# Mutating a minibinder against a nuclear transport factor 2 family protein

The binder covers a surface built from helices, loops and strands of its target, a nuclear transport factor 2 family protein from Pseudomonadota. Greasy side chains lie there beside exposed backbone groups that can form hydrogen bonds.

Target sequence: MQADRIADYLAICDTKARYCRCLDTKDWDGFANVFTEDLRLDTTPAGGVVTEGREATLQMVRGSLDNAQTAHQVHTPEIHFDGDSADVIWAMQDRVVWDAERAAQIGMRGLTGYGHYHEHYVKCADGQWRIARQKLTRLLVDIDPVAAA

Starting binder, 72 residues: MTYKEIMKEIKKAAKDMDPDELQEVMKEVVKLWFEAKDKGADKDVENFLFSIYNYLHILTWRKQQEEEEANQ

Predicted complex (target, then binder):
Amino acid sequence: MQADRIADYLAICDTKARYCRCLDTKDWDGFANVFTEDLRLDTTPAGGVVTEGREATLQMVRGSLDNAQTAHQVHTPEIHFDGDSADVIWAMQDRVVWDAERAAQIGMRGLTGYGHYHEHYVKCADGQWRIARQKLTRLLVDIDPVAAA
Amino acid sequence: MTYKEIMKEIKKAAKDMDPDELQEVMKEVVKLWFEAKDKGADKDVENFLFSIYNYLHILTWRKQQEEEEANQ
Repeated sequence: MQADRIADYLAICDTKARYCRCLDTKDWDGFANVFTEDLRLDTTPAGGVVTEGREATLQMVRGSLDNAQTAHQVHTPEIHFDGDSADVIWAMQDRVVWDAERAAQIGMRGLTGYGHYHEHYVKCADGQWRIARQKLTRLLVDIDPVAAA
Repeated sequence: MTYKEIMKEIKKAAKDMDPDELQEVMKEVVKLWFEAKDKGADKDVENFLFSIYNYLHILTWRKQQEEEEANQ
């Protein structure tokens, strides 16, 4: 890896670390800042939808995690650089636990998922690497049942 | 019938359901997920059932947003 790509590698890792921390602490301004304005999020491989735009994506993510505690973790990425862009694969896991009232409405207490983020990063004019596209694929999901009433 | 064909029919059937109906279907999908797991079904079956659940969850949220915006 060329020396100038080492700095870019670390910057991409920093962006993804902020993604996970901001999401899990509900720092929505910090979370918004890891994406480009024209973000495209595609969760269709896991049963979701395609969402166009940063604002619409934040609204959907906030709504889907309403009354939930989360932990998202990623591991050493695979990166392919192409000029001022990069394609990145992250092995990931997520943990979601809803409060009891929400769990009763949606039929599960929580989930633990394993899979991959497939992401396209761009180096923006301000020098920051941001996520322009994200696709989530799932390998495994373990569901926590709602306790019997 | 392929998973894609089944998902297409589920999306068609769910299109006109209200949030309460969708949440009841979501609960039934979780029951099917646990039944599949208990019977030792392939991982692909469990993952497909979860993808159905996830679609219904997102659809429910969208319909709730539309109701809230219409009431403002």

The binder's second helix lies along target A104 to I106 and D142 to P145. Its third helix reaches target W98, M108 and V141, the A46 to V49 loop, and the helix around M60.

All structures here, and all verdicts on whether binding strengthens, weakens or holds, come from computation rather than experiment. Each design is made from, and compared with, the best so far, called the parent sequence. Mutations always refer to the binder.

## Design 1: N47D/Y53P

Binder N47 hydrogen-bonds to the backbone of target L139, while Y53 rests on target I106 and M108 and bonds to the I106 backbone. Predicted affinity falls sharply. Neither new residue keeps a stable contact. Proline removes the ring and probably strains the third helix, and aspartate lacks asparagine's side-chain hydrogen-bond donor.

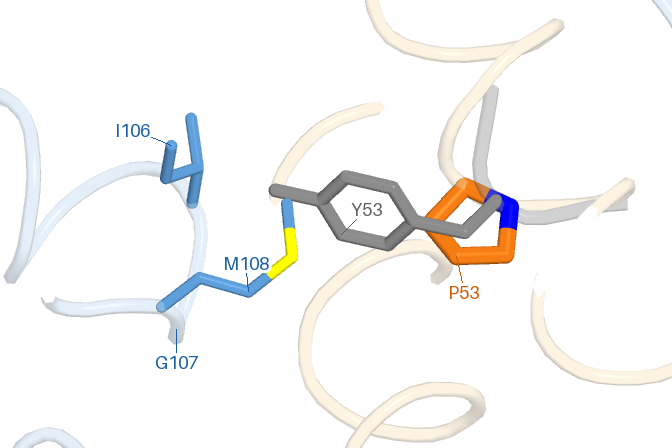
Y53P near target I106, G107 and M108, with the old side chain gray, the new one orange and target residues blue. Here and below, any dashes link polar atoms that lie close in one sampled model; only those that persist from model to model count as bonds in the text.

## Design 2: M26Y/Y53Q

Binder M26 and Y53 both lean on target I106. Replacing them brings a large fall in predicted affinity. The complex cannot be modelled with confidence, so any explanation is tentative, but disturbing both neighbors of I106 may undo a hydrophobic anchor.

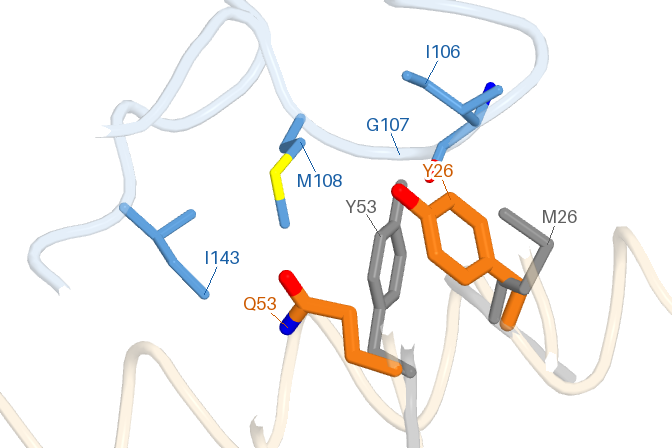
M26Y/Y53Q, laid onto the parent's pose, near target I106, G107, M108 and I143.

## Design 3: Y53W/H57F

Binder Y53 covers target I106 and M108, and H57, one turn along, touches target W98 and I106. Predicted affinity rises, making this the parent sequence.

W53 keeps tyrosine's contacts, including the backbone hydrogen bond, and extends to target W98. F57 keeps histidine's partners and adds target S64. A broader ring and a less polar one plausibly cover this greasy patch better, though their contributions cannot be separated.

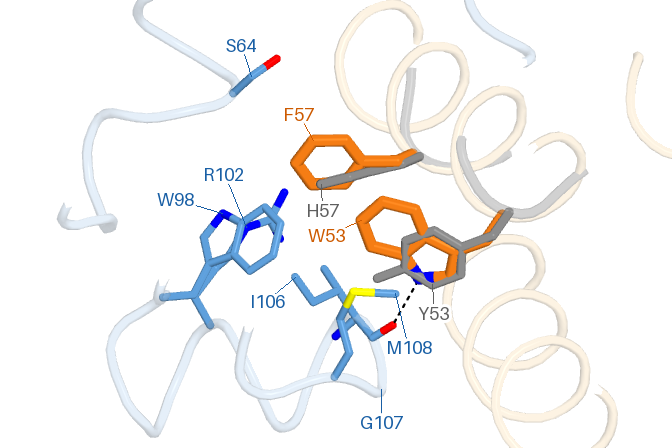
Y53W/H57F beside target S64, W98, I106 and M108.

## Design 4: F50E/R62L

Binder F50 sits against target M108, L111 and V141, whereas R62 only grazes target V49. The pair makes predicted affinity fall steeply.

E50 touches target G47 and forms a salt bridge with target R138, but leaves the hydrophobic cluster. L62 makes no lasting contact, and binder N47 and N54 lose their bonds to the target backbone. The salt bridge seems poor compensation for these losses.

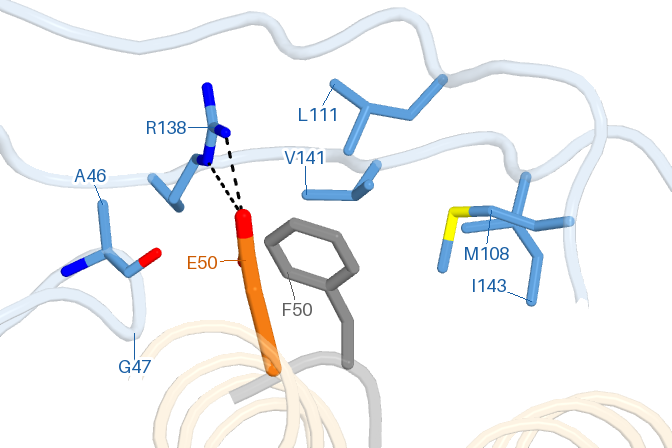
F50E among target G47, M108, L111, R138 and V141.

## Design 5: S51L/F57Q

Binder S51 brushes target A46 and G47, and F57 lies on target S64, W98 and I106. Here predicted affinity falls. L51 settles against the same loop residues, but Q57 hardly reaches target W98 and I106. A flexible, polar side chain probably covers them less well than a ring.

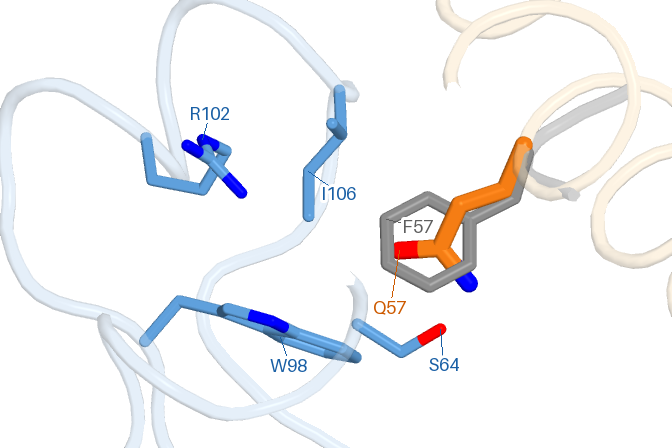
F57Q near target S64, W98 and I106.

## Design 6: M26I/F50I

Binder M26 contacts target I106, and F50 contacts target M108, L111 and V141. Although both replacements are hydrophobic, predicted affinity falls a long way. I26 still meets target I106, while I50 touches target V141 and I143 and gives up M108 and L111. Position 50 appears to need phenylalanine's reach and shape.

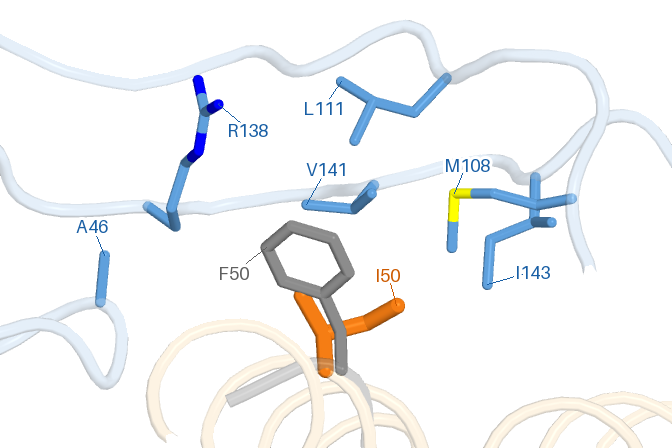
F50I among target M108, L111, V141 and I143.

## Design 7: Q23F/W61V

Binder Q23 touches target Q105, and W61 spreads over target Q59, M60 and G63. The result is a rise in predicted affinity, and both mutations join Y53W/H57F in the parent sequence.

F23 adds a contact with target I106. V61 keeps target M60 and G63, while binder Q64 now hydrogen-bonds to target R102 and binder Q65 to the target Q59 backbone. The smaller valine may let this end of the helix settle closer, though the added ring could equally account for the gain.

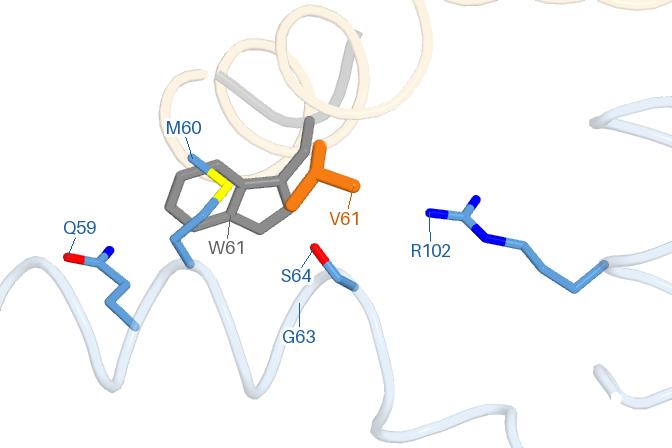
W61V beside target Q59, M60, G63 and R102.

## Design 8: S51F/V61P

Binder S51 skims target A46 and G47, and V61 rests on target M60 and G63. Predicted affinity falls heavily. F51 lies along target P45 to G47, but P61 has no stable contact, and the hydrogen bonds from binder Q64 and Q65 disappear. Proline may distort the helix that positions them.

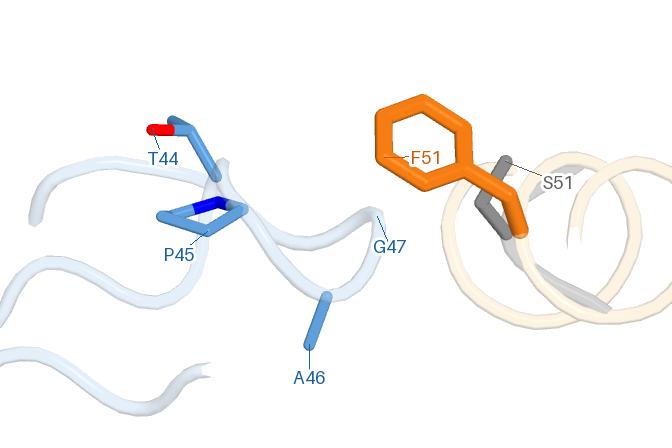
S51F beside target T44, P45, A46 and G47.

## Design 9: M26Q/F57L

Binder M26 and F57 share target I106, with F57 also meeting target S64 and W98. These mutations make predicted affinity fall. Q26 retains the I106 contact, but L57 merely grazes target S64, and binder W53 loses its hold on target I106. The ring at 57 may both cover the patch and brace its neighbor.

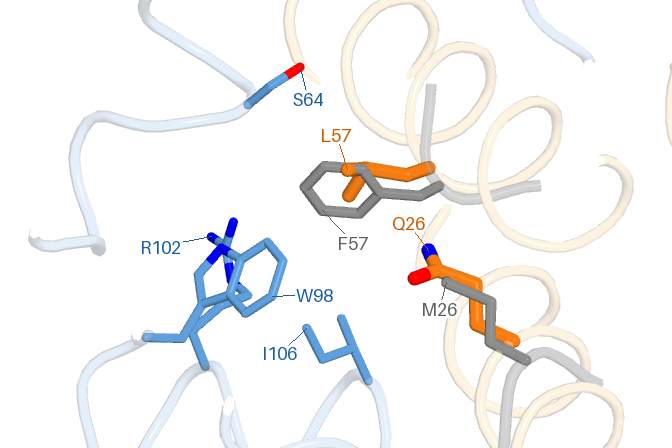
M26Q/F57L near target S64, W98, R102 and I106.

## Design 10: W53F/V61P

Binder W53 spans target W98, I106 and M108 and bonds to the I106 backbone, while V61 touches target M60 and G63. Predicted affinity falls below the parent's.

F53 keeps target I106 and M108, but misses W98 and has no donor for the hydrogen bond. P61 touches only target G63, and binder Q64 and Q65 again lose their bonds. Either change could contribute.

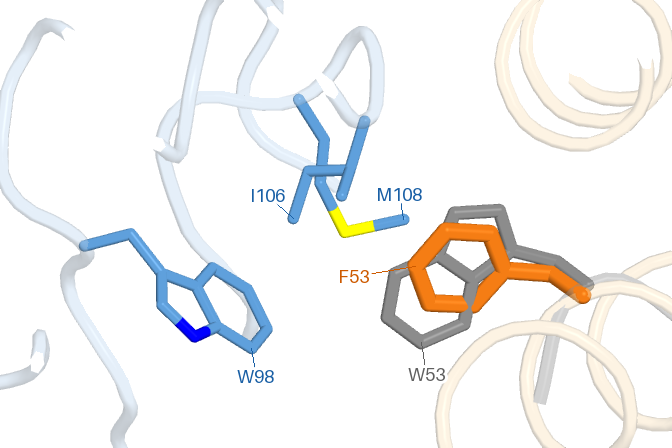
W53F against target W98, I106 and M108.

## Design 11: S51Y/W53F

Binder S51 sits lightly on the target's A46 loop, and W53 lies over target W98, I106 and M108. The outcome is a fall in predicted affinity. Y51 covers target P45 to G47 and hydrogen-bonds to the target T44 backbone, while F53 again lacks the W98 contact and the I106 bond. The extra loop contact apparently cannot replace what tryptophan supplies.

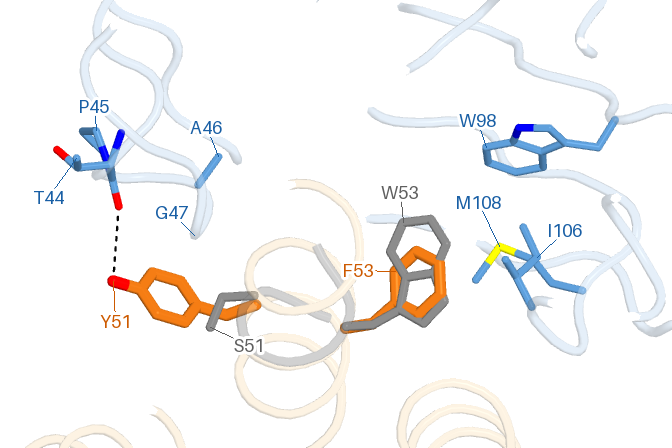
S51Y/W53F with target T44 to G47, W98, I106 and M108.

## Design 12: K27M/S51V

Binder K27 lies against target Q105 and G107, and S51 just reaches target A46 and G47. Predicted affinity falls greatly. No reliable binding pose emerges, so there are no contacts to explain why or to single out either mutation.

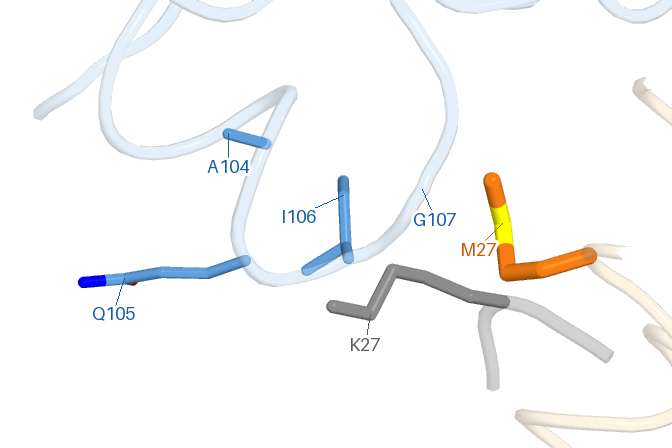
K27M near target A104, Q105, I106 and G107.

## Design 13: K27R/L32K

Binder K27 touches target Q105 and G107, whereas L32 has no regular partner on the target. Predicted affinity is essentially unchanged, and the parent sequence stays. R27 keeps target G107 and hydrogen-bonds to the target Q105 backbone, while K32 remains out of contact. Arginine preserves lysine's charge and long reach, which may explain the tolerance.

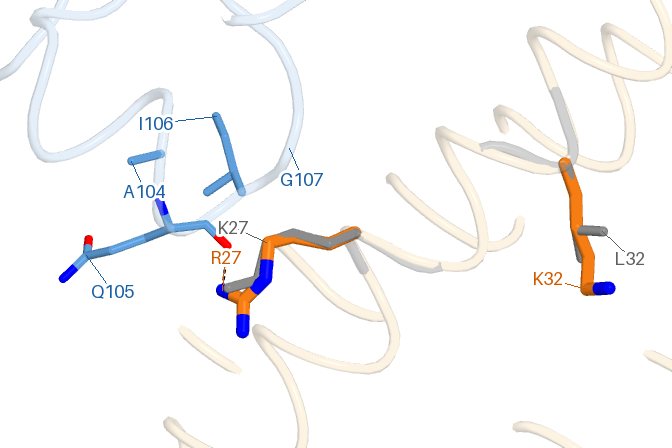
K27R/L32K, with target A104, Q105, I106 and G107.

## Design 14: N47M/W53I

Binder N47 bonds to the backbone of target L139, and W53 to that of target I106 while covering W98, I106 and M108. With both replaced, predicted affinity falls. M47 lies on target R138, L140 and V141, and I53 retains only target M108. The new packing probably fails to repay the lost hydrogen bonds and aromatic surface.

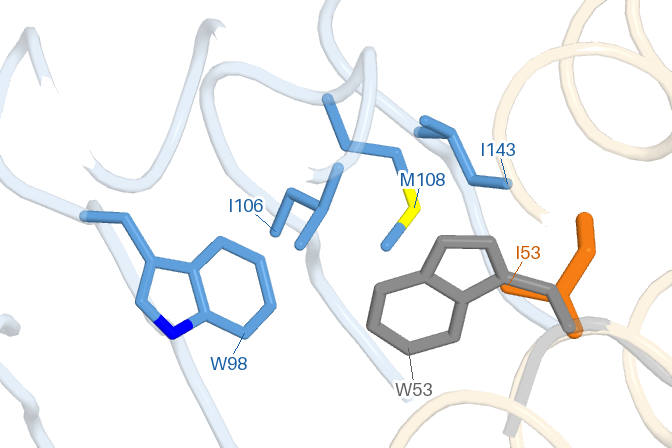
W53I near target W98, I106, M108 and I143.

## Design 15: F23W/F34Y

Binder F23 rests on target Q105 and I106, and F34 on target I143 and P145. Predicted affinity falls. Both new rings keep those partners, and Y34 even adds a hydrogen bond to the target I143 backbone. Binder Q64 loses its bond to target R102, but the contacts otherwise offer little explanation.

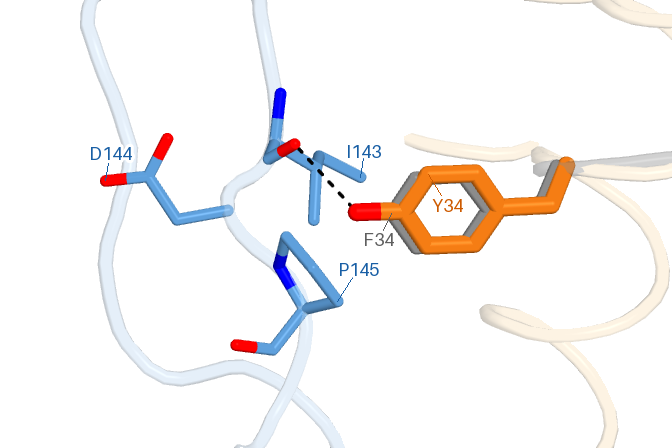
F34Y beside target I143, D144 and P145.

## Design 16: F23W/F34A

The same binder rings change, F23 over target Q105 and I106, and F34 over target I143 and P145. Again predicted affinity falls. W23 keeps its partners, A34 scarcely touches target P145, and binder Q64 again loses target R102. Lost packing may matter, but since the fall also occurs with tyrosine at 34, the shared F23W is suspect too.

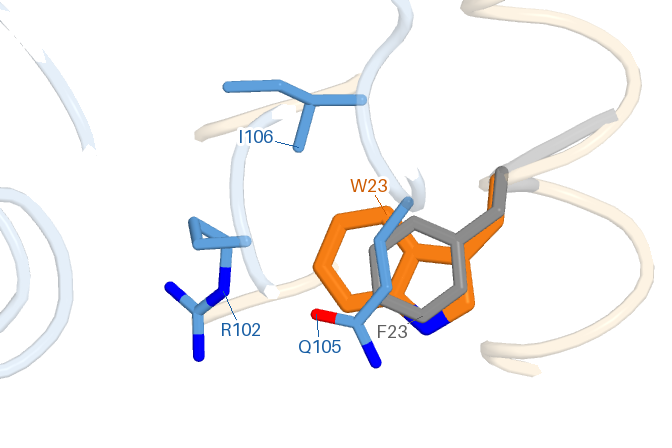
F23W beside target R102, Q105 and I106.

## Design 17: V30S/F34E

Binder V30 touches target G107, and F34 covers target I143 and P145. A fall in predicted affinity follows. S30 hydrogen-bonds to the target G107 backbone, while E34 keeps only target P145. Polar groups may suit this surface poorly, and glutamate could be repelled by nearby target D142 and D144.

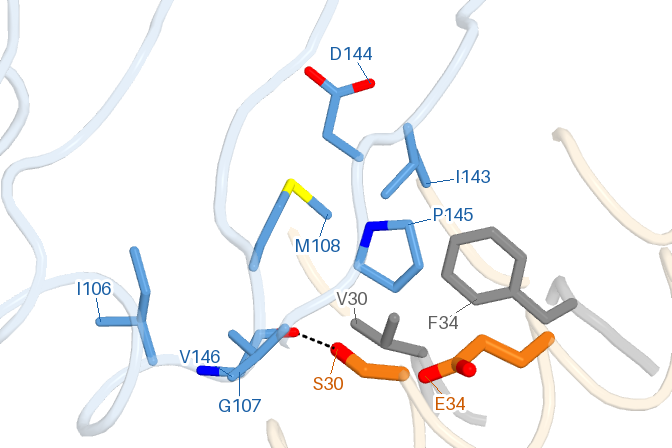
V30S/F34E near target G107, I143, D144 and P145.

## Design 18: F23W/F50G

Binder F23 contacts target Q105 and I106, and F50 contacts target L111, R138 and V141. Predicted affinity falls sharply. W23 trades target I106 for R102, G50 only brushes target A46, and binder N47 and W53 lose their bonds to the target backbone. The other F23W designs fall less, which suggests that glycine adds harm by leaving a gap and loosening the helix.

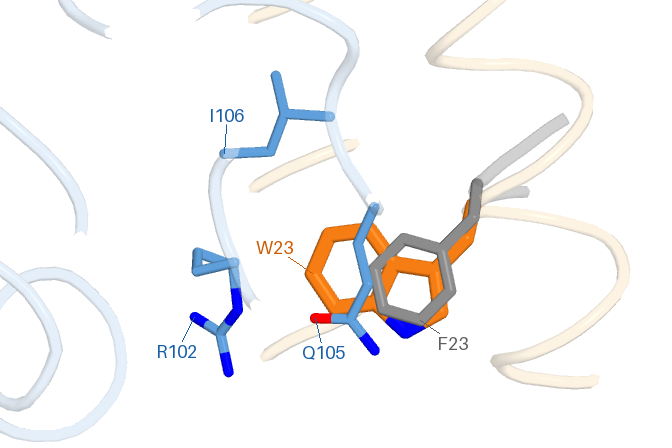
F23W near target R102, Q105 and I106.

## The best design

Design 7 is the best overall, carrying Q23F/Y53W/H57F/W61V. Its predicted affinity is far above that of the starting binder, and its interface is modelled with confidence.

Final sequence: MTYKEIMKEIKKAAKDMDPDELFEVMKEVVKLWFEAKDKGADKDVENFLFSIWNYLFILTVRKQQEEEEANQ

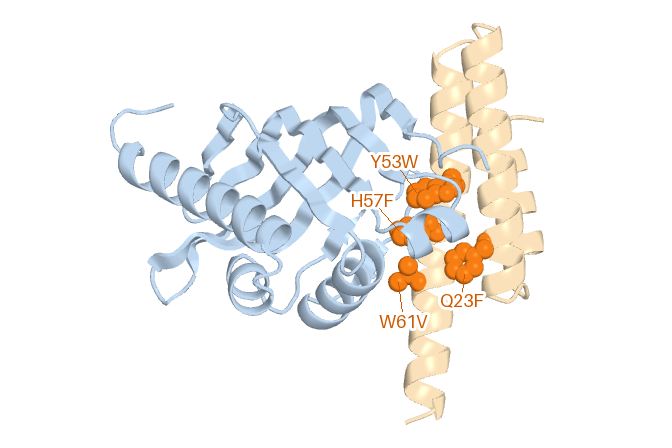
The final complex, with the target pale blue, the binder pale orange and the side chains that differ from the start as orange spheres.

## What this target wants from a binder

Because mutations come in pairs, these preferences are inferences. The predictions favor aromatic cover over target W98, I106 and M108. Binder W53 supplies both a broad ring and a hydrogen-bond donor, with F57 beside it and F23 and M26 also meeting target I106. They favor keeping binder F50 against target L111 and V141, since every design that replaces it suffers a large predicted loss, and F34 against target I143 and P145.

Around these anchors, the predictions favor a compact valine at binder position 61, a long positive side chain at 27, and polar residues that bond to the target: N47, N54, Q64 and Q65.

They disfavor proline in the third helix, smaller or charged replacements for the anchoring rings, and tryptophan at 23. No design that enlarges binder S51 improves predicted affinity, and neither a new salt bridge nor an extra hydrogen bond rescues one that gives up an aromatic anchor.